The target is a tetratricopeptide repeat protein from Pseudomonadota, possibly a single domain of it. The binder, an antibody Fv, sits against several of its helices and an adjoining loop.

Target sequence: MPILLEQAEHIQPDAMSWFQLGAAYGDLGQSEQAIKSYEKALNLDPEYDLAMFNLGGVYWNRGSIVEALDIWRRAIERFPDHELTAKLQRDFPQFFPRDID

Starting design: VH: DVQLQESGPSLVKPSQTLSLTCSVTGDSDTSFYWSWIRKFPGNRLEYMGYVFWFGDTLYNPSLKSRISITRDTSKNQYYLDLNSVTTEDTATYYCANGALEYWGQGTLVTVSA VL: DIVLTQSPATLSVTPGNSVSLSCRASQSISNLLHWYQQKSHESPRLLIKFASELVSGIPSRFSGSGSGTDFTLSINSVETEDFGMYFCQQSFGPLGTFGGGTKLEIK

The two are predicted to dock like this:
């Protein structure tokens, strides 16, 4: 893992590479580095749906509730028909109710 | 509708690892994360932890060195491993969705020599 | 950690009478408090969400109130099928915690 992470610093910095690095840091339980990597992915591609949903989860798990809700609300607004939007609304109804009027 | 079913051994010896499976059927893609909860003989409920759809987890600090929750999204299955069990881990184990709306029927695990 | 304290631990009641069960949180949790019923050999059943929202299919004799730190579950005219355990649960933090439960039993 450390050698792969060091080599990742020399990879061409596209949004997918940063997303994959964020996921790898998440697997290691390194929330700060995961957040930084997902944020770099979103800086390069503001429409990167999975980066928004996963970043919210990392914020949530470390207790950064305001940041989690902010990024998830933006993901829901941007991707209202996304499969993960439906799942998020189901499991976090206290913050993201799904109204059908 | 979503249906959850816990499975695994009903008897585990002390110091062993308790391993359980939660199988989800029906509308299988309805949840962002999945939880494990247990009920002790004295009717106390303990939230053990959860796993997000992308694999990240949160564990109860009281269990952090002994608990592992994983998933296989292709099988729609979620797994609980609890290491180094003692008789104090005797409980009914439940899986549930993240919002705790849908629960499995529960499986009693007894830890005894 | 958010601690939920339920009282009383046991409540004996004659069917037809009304009861109230208390849940107190160690810090403000807004309205993010939910009530569950668990009968013998059954899984927990969600009754009330967000302190006061009755879940679809739950009899109207159940109601919830409160916000912040003090919450109440009320059962108007208890029926024989209502006996069992009642738990409060919070969703304010990432790790949801449960209260110690109140056992509702026949007097």
């Amino acid at each position: 893992m450390p050698i792969l992470l060091e080599q990742a610093e020399h990879i061409q910095p596209d949004a997918m590479s940063w997303f994959q690095l964020g996921a790898a840091y998440g697997d290691l339980g390194q929330s700060e580095q995961a957040i930084k990597s997902y944020e770099k992915a979103l800086n390069l591609d503001p429409e990167y749906d999975l980066a928004m949903f996963n970043l919210g989860g990392v914020y949530w798990n470390r207790g950064s509730i305001v940041e989690a809700l902010d990024i998830w609300r933006r993901a829901i607004e941007r991707f209202p028909d996304h499969e993960l939007t439906a799942k998020l609304q189901r499991d976090f109804p206290q913050f993201f109710p799904r109204d059908i009027d | 509708d979503v249906q959850l079913q816990e499975s695994g051994p009903s008897l585990v010896k002390p110091s062993q690892t308790l391993s359980l499976t939660c199988s989800v059927t029906g509308d299988s893609d309805t949840s962002f994360y999945w939880s494990w909860i247990r009920k002790f003989p004295g009717n106390r409920l303990e939230y053990m932890g959860y796993v997000f759809w992308f694999g990240d987890t949160l564990y109860n600090p009281s269990l952090k060195s002994r608990i592992s929750i994983t998933r296989d999204t292709s099988k729609n299955q979620y797994y609980l491993d609890l290491n180094s069990v003692t008789t104090e881990d005797t409980a009914t184990y439940y899986c549930a969705n993240g919002a705790l709306e849908y629960w499995g029927q529960g499986t009693l695990v007894t830890v005894s020599a | 950690d958010i601690v939920l304290t339920q009282s009383p631990a046991t409540l004996s009641v004659t069917p037809g009478n009304s009861v109230s069960l208390s849940c107190r949180a160690s810090q403000s949790i807004s309205n993010l408090l939910h009530w569950y019923q668990q009968k013998s050999h059954e899984s927990p059943r969600l009754l009330i969400k967000f302190a006061s929202e009755l879940v679809s299919g739950i009899p109207s004799r159940f109601s919830g109130s409160g916000s912040g730190t003090d919450f109440t579950l009320s059962i108007n005219s208890v029926e024989t099928e209502d006996f069992g355990m009642y738990f409060c649960q919070q969703s304010f933090g990432p790790l949801g915690t449960f209260g110690g439960g109140t056992k509702l039993e026949i007097k």

The site runs from a helical surface around G57, W60 and N61, across L84, K87, L88 and D91, to the loop F92–F95. Target residues have no prefix, while H: and L: mark the binder's heavy and light chains, each numbered sequentially. All structures and binding effects here are calculated, not measured. Each variant is compared with the template, the best design so far.

## Variant 1: CDR-L2

What does L:F50L do beside the target's loop?

Result: Computed binding goes up. Phenylalanine lies against P93 and Q94, whereas leucine touches only Q94. A smaller hydrophobic side chain may fit this edge more comfortably, though the contacts do not explain the gain. This becomes the template.

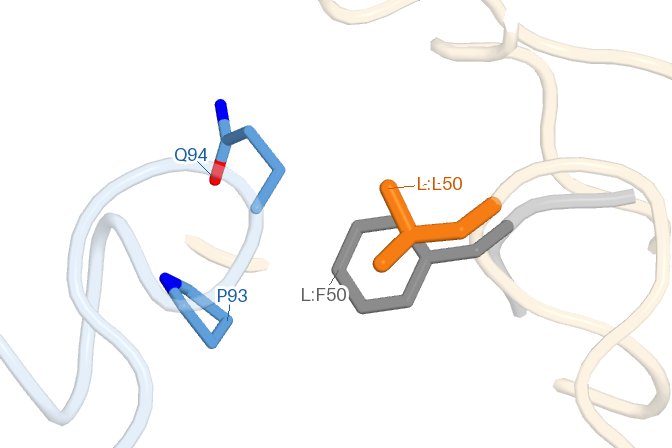
L:F50L beside P93 and Q94, with the old side chain gray, the new one orange and target residues blue. The close-ups each come from a single predicted structure, whose polar contacts are dashed; the text follows the consensus of the predictions, so the two can differ.

## Variant 2: CDR-H3 and CDR-L1

How does H:G98K/L:L32A compare?

Result: The pair is predicted to be tolerated, with no clear change. H:K98 trades glycine's backbone hydrogen bond to D91 for contact with the like-charged R90. L:A32 keeps Q94 but no longer reaches F95. New contacts elsewhere, including H:F32 with F92, may offset these costs. The template stays.

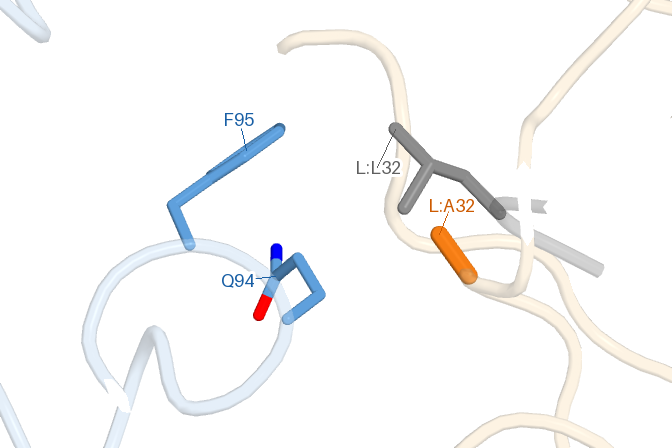
L:L32A with Q94 and F95.

## Variant 3: CDR-L1 and CDR-L3

What follows from L:L32S/L:S91N?

Result: The variant outperforms the template in silico. L:S32 gives up leucine's contact with F95 but stays against Q94. Where L:S91 only touched Q94, asparagine adds side-chain and backbone hydrogen bonds. Glutamine's amide both donates and accepts such bonds, so polar partners plausibly suit it. Both substitutions are carried forward, with their shares of the gain unresolved.

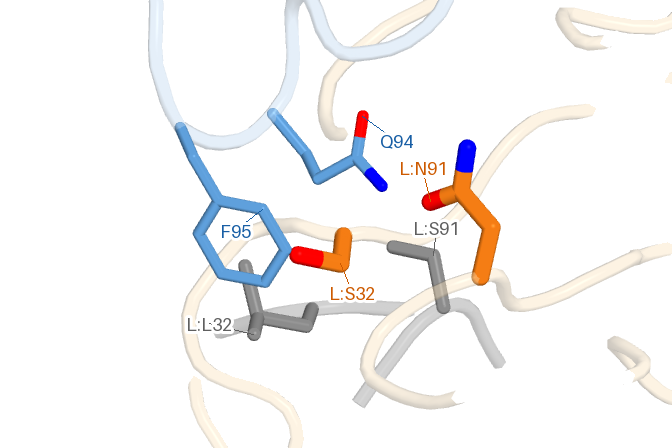
L:S91N and L:L32S with Q94 and F95.

## Variant 4: CDR-H1 and CDR-L2

How does H:Y33W/L:S52T fare?

Result: It scores below the template. H:W33 still meets F92 but loses tyrosine's contact and backbone hydrogen bond with D91. H:F32 and H:A99 also lose interactions with D91, so a looser hold on that aspartate may be the cost. L:52 has no stable target contact before or after.

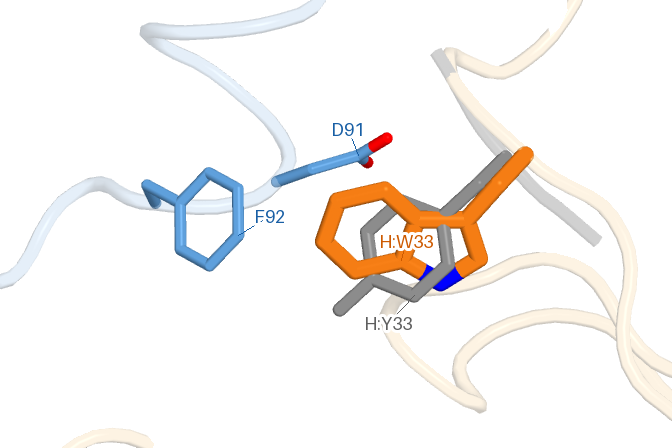
H:Y33W with D91 and F92.

## Variant 5: CDR-H1 and CDR-H2

What happens with H:F32E/H:Y50G?

Result: Computed binding goes down sharply, and no reliable pose emerges. In the template, H:F32 nestles among F53, W72, L84, K87, L88 and D91, while H:Y50 hydrogen-bonds to W60 and N61. Glutamate would bring charge into a largely hydrophobic pocket, and glycine has no side chain to make those bonds. Either could be responsible.

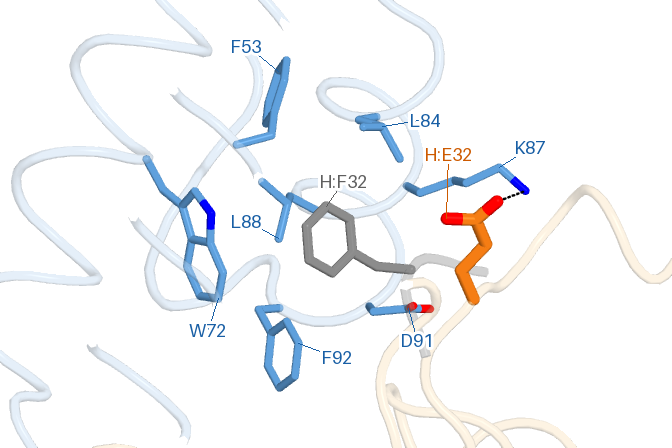
H:F32E with F53, W72, L84, K87, L88, D91 and F92.

## Variant 6: two CDR-H2 positions

What is the effect of H:Y50R/H:F54N?

Result: The calculation strongly disfavors the pair and cannot place it with confidence. The substitutions remove the tyrosine that bonds to W60 and N61 and the phenylalanine that rests on N54. Flat rings may cover this helical surface better than flexible polar side chains do.

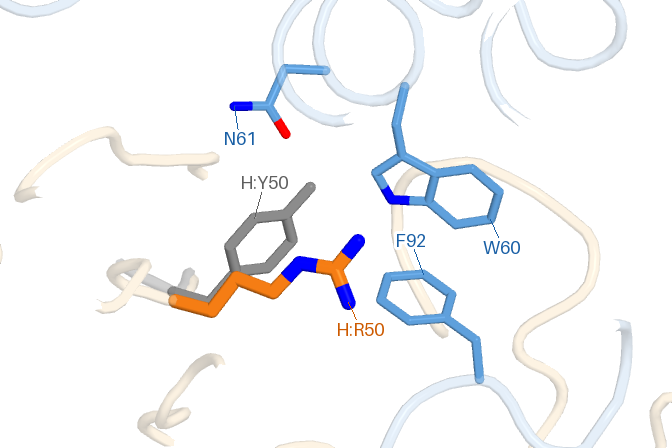
H:Y50R laid onto the template's pose, with W60, N61 and F92.

## Variant 7: CDR-H3

How does the interface respond to H:G98P/H:Y102F?

Result: The variant scores far below the template. H:P98 presses on D91, which glycine only grazed, and neighboring H:A99 loses its contact and backbone hydrogen bond there. H:F102, lacking tyrosine's hydroxyl, loses the hydrogen bond to R90 and hardly reaches it. A constrained backbone and the missing hydroxyl could both contribute.

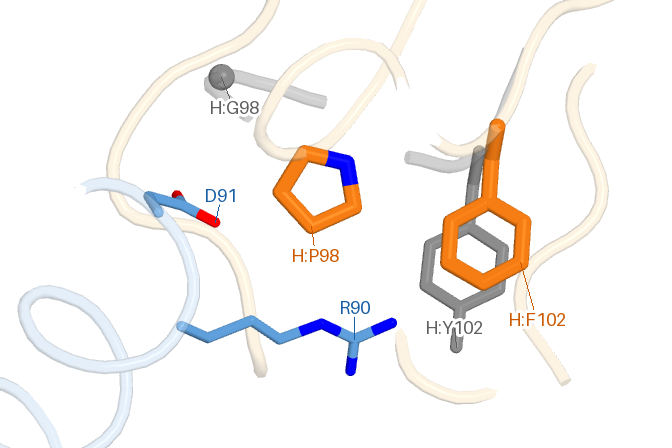
H:G98P and H:Y102F with R90 and D91.

## Variant 8: heavy position 52

What does H:F52S do on its own?

Result: It is predicted to be severely damaging, leaving no dependable pose. H:F52 lies across G57, W60 and N61. Because glycine has no side chain, G57 leaves room for a ring to settle against the helix, a space that serine is probably too small to fill.

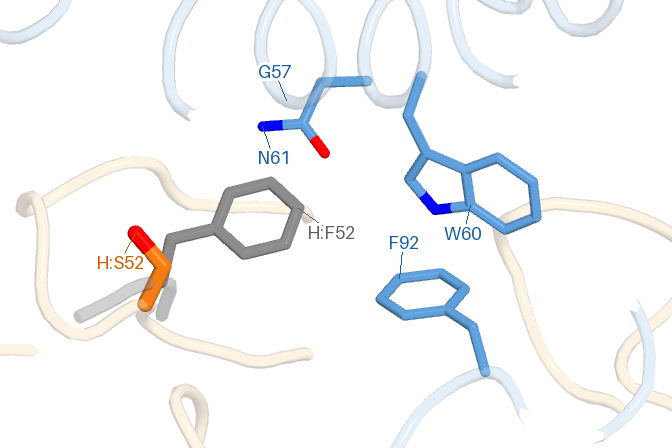
H:F52S laid onto the template's pose, with G57, W60, N61 and F92.

## Variant 9: two CDR-H1 positions

Where does H:D29I/H:Y33W leave the design?

Result: The pair is predicted to be advantageous. H:D29 only brushed K87, and isoleucine makes no lasting contact, but nearby H:D27 gains a salt bridge to K87. H:W33 stays against F92 and hydrogen-bonds to D91, although backbone bonds to D91 are lost from H:32, H:33 and H:99.

The same tryptophan formed no hydrogen bond to D91 in variant 4, so its value may depend on the surrounding loop. Neither substitution is tested alone, and both enter the template.

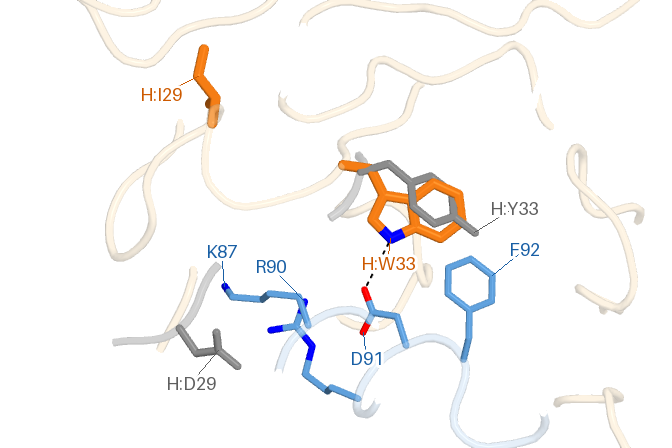
H:Y33W and H:D29I with K87, R90, D91 and F92.

## Variant 10: arginine at heavy position 50

How does H:Y50R behave alone?

Result: It underperforms the template in silico. Arginine keeps a hydrogen bond to N61 but loses tyrosine's packing there and its bond to W60. It seems to replace only part of what the ring and hydroxyl provide.

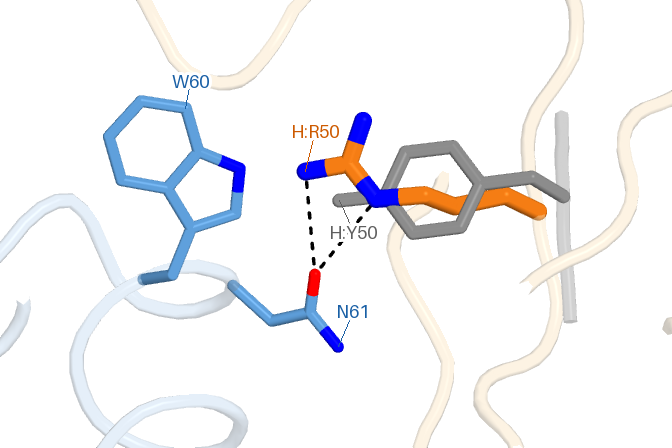
H:Y50R with W60 and N61.

## Variant 11: leucine at heavy position 50

And what about H:Y50L?

Result: Computed binding goes down steeply. Leucine cannot hydrogen-bond through its side chain and holds no stable contact with W60 or N61. Tyrosine bonds to both, arginine to N61 and leucine to neither, and their outcomes follow that order. This suggests that the position needs reach and a polar tip.

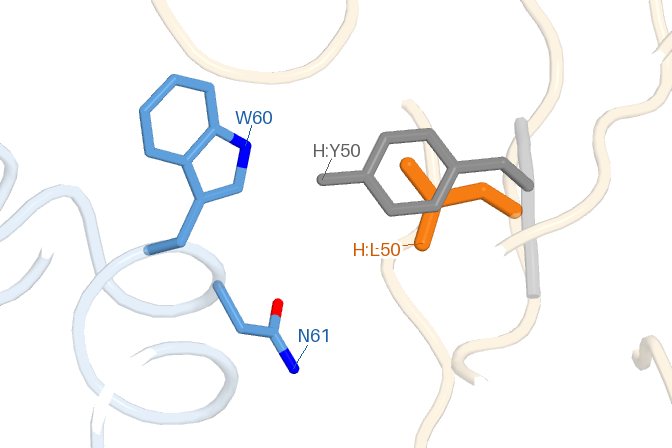
H:Y50L with W60 and N61.

## Variant 12: CDR-H2 and CDR-L3

What comes of H:L58P/L:P94N?

Result: This combination is heavily disfavored by the calculation. H:P58 still touches N61, and L:N94 keeps proline's contacts with W60 and I65 while adding a hydrogen bond to the W60 backbone. However, H:Y50 loses its bond to W60. That loss, or altered backbone geometry from adding one proline and removing another, may outweigh the new contacts.

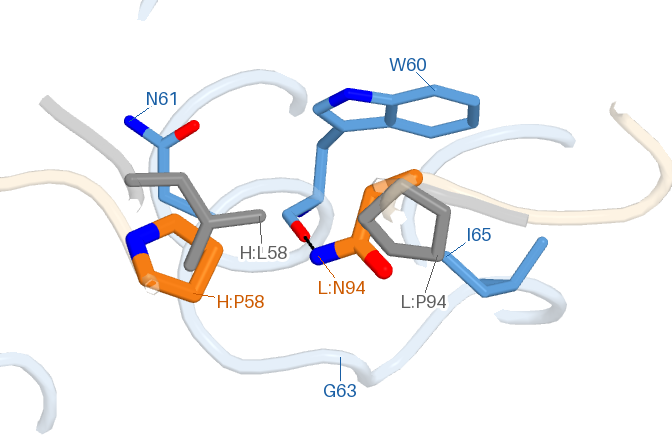
L:P94N and H:L58P with W60, N61, G63 and I65.

## Variant 13: light position 91

What does L:N91Y change?

Result: The substitution is predicted to be damaging. Tyrosine reaches F92 but gives up asparagine's hydrogen bond to Q94. A compact polar partner for Q94 appears to be worth more here than another aromatic contact.

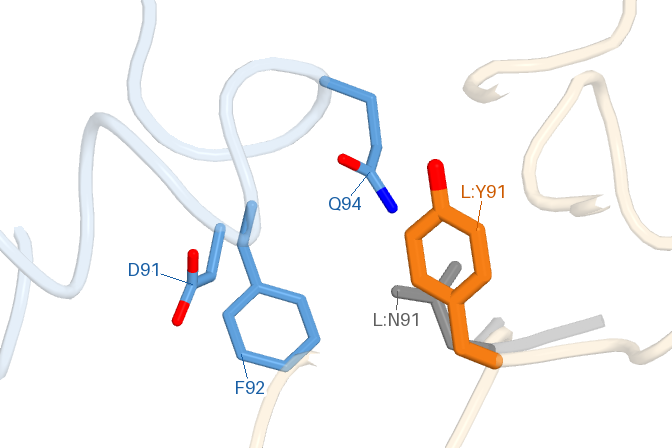
L:N91Y with D91, F92 and Q94.

## Variant 14: light position 94

How is L:P94Y received?

Result: It underperforms badly in silico, with no trustworthy pose. Proline fits against W60 and I65 and restrains the CDR-L3 backbone. Tyrosine may be too bulky, or the loop may need that restraint, which would also fit variant 12.

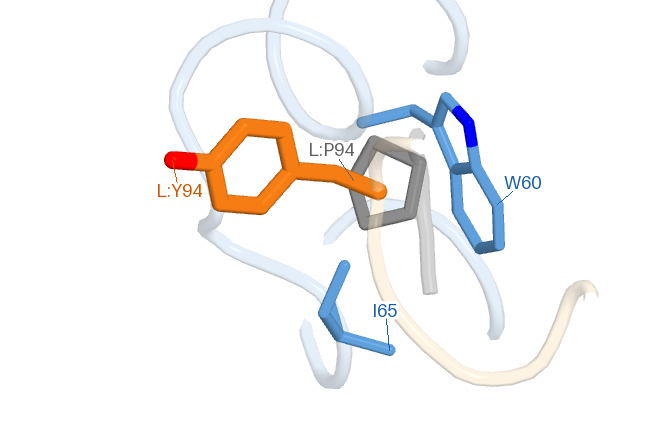
L:P94Y laid onto the template's pose, with W60 and I65.

## Variant 15: CDR-H2 and CDR-L2

What is the outcome of H:D56S/L:L50F?

Result: The pair scores well below the template. H:S56 removes a like-charge approach to the target's D27 and hydrogen-bonds to N61, which looks helpful. L:F50 touches P93 and Q94 just as leucine does, but L:N91 loses its bond to Q94, and H:F32 its contact with L84. Restoring phenylalanine undoes variant 1 and may contribute, though the serine's effect cannot be separated.

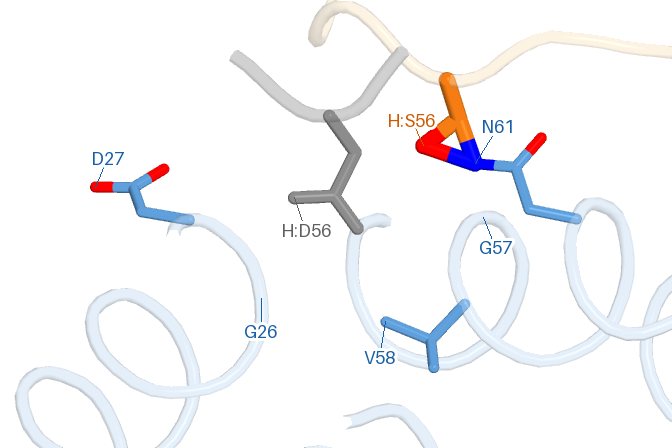
H:D56S with G26, D27, G57, V58 and N61.

## Variant 16: CDR-H2 and CDR-L3

What does the calculation make of H:F54A/L:N91D?

Result: Computed binding falls a long way, and the pose is uncertain. Alanine removes the ring covering N54, G57 and V58. Aspartate replaces the amide that bonds to Q94 with a charged group unable to donate a hydrogen bond. Both are plausible costs.

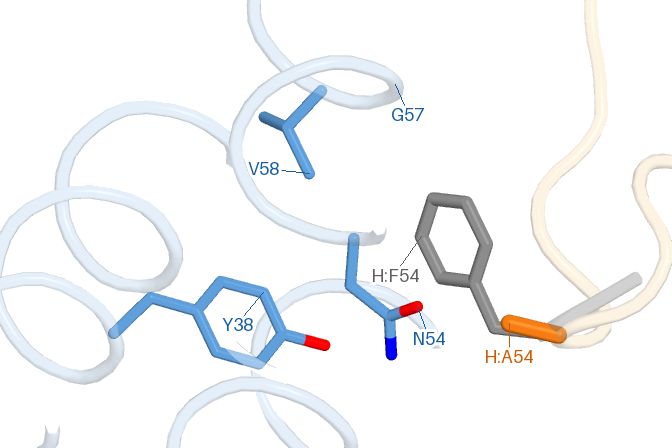
H:F54A laid onto the template's pose, with Y38, N54, G57 and V58.

## Variant 17: neighbors in CDR-H1

What happens with H:F32I/H:W33Y?

Result: The variant is strongly disfavored in silico, and the binder shifts position. H:F32 had lain among L84, K87, L88, D91 and F92, with H:W33 engaging D91 and F92. Neither replacement holds a stable contact, and the H:D27 salt bridge disappears. Since earlier templates accommodate H:Y33, losing the phenylalanine is the likelier cause, though it is not isolated.

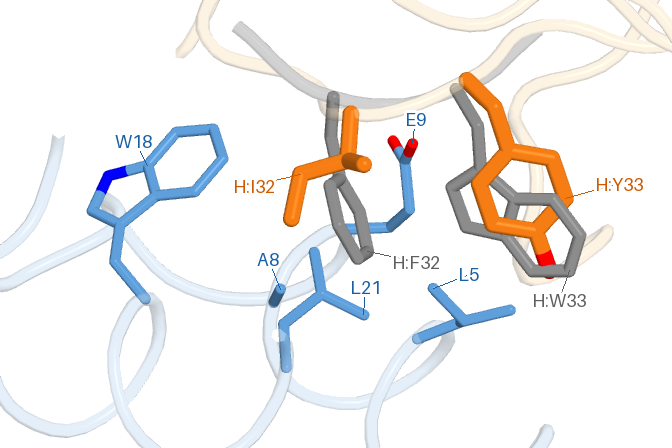
H:F32I and H:W33Y, with the old binder laid onto the new pose, beside L5, A8, E9, W18 and L21.

## The resulting design

Variant 9 is the best overall, carrying H:D29I/H:Y33W/L:L32S/L:F50L/L:S91N. It scores far above the starting design, and its interface is predicted with confidence.

Final design: VH: DVQLQESGPSLVKPSQTLSLTCSVTGDSITSFWWSWIRKFPGNRLEYMGYVFWFGDTLYNPSLKSRISITRDTSKNQYYLDLNSVTTEDTATYYCANGALEYWGQGTLVTVSA VL: DIVLTQSPATLSVTPGNSVSLSCRASQSISNSLHWYQQKSHESPRLLIKLASELVSGIPSRFSGSGSGTDFTLSINSVETEDFGMYFCQQNFGPLGTFGGGTKLEIK

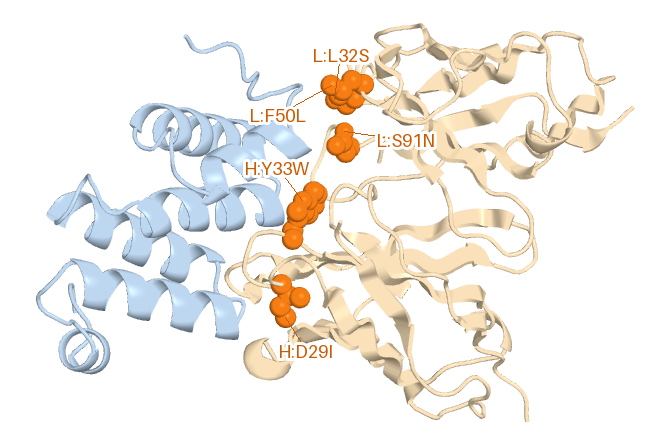
The whole final complex, with the target pale blue, the binder pale orange and side chains that differ from the start as orange spheres.

## What this target wants

The predictions favor aromatic side chains against the helices. The clearest cases, from single substitutions, are H:F52 over G57 and W60, and H:Y50 with its hydroxyl available to W60 and N61. Paired substitutions also support H:F32 in the pocket by L84 and L88, and H:F54 over N54 and V58. H:W33 serves D91 and F92 when accompanied by H:I29, a setting in which H:D27 pairs with K87.

At the target's loop, the calculations favor compact polar partners for Q94, namely L:N91 alongside L:S32, and leucine over phenylalanine at L:50. Proline is preferred at L:94, against W60 and I65.

They argue against replacing the central rings with small, aliphatic or charged side chains, and against tyrosine at L:91 or L:94. New prolines at H:58 and H:98 also warrant caution, although each is tried only in a pair. An added hydrogen bond does not ensure better predicted binding when established contacts are lost elsewhere.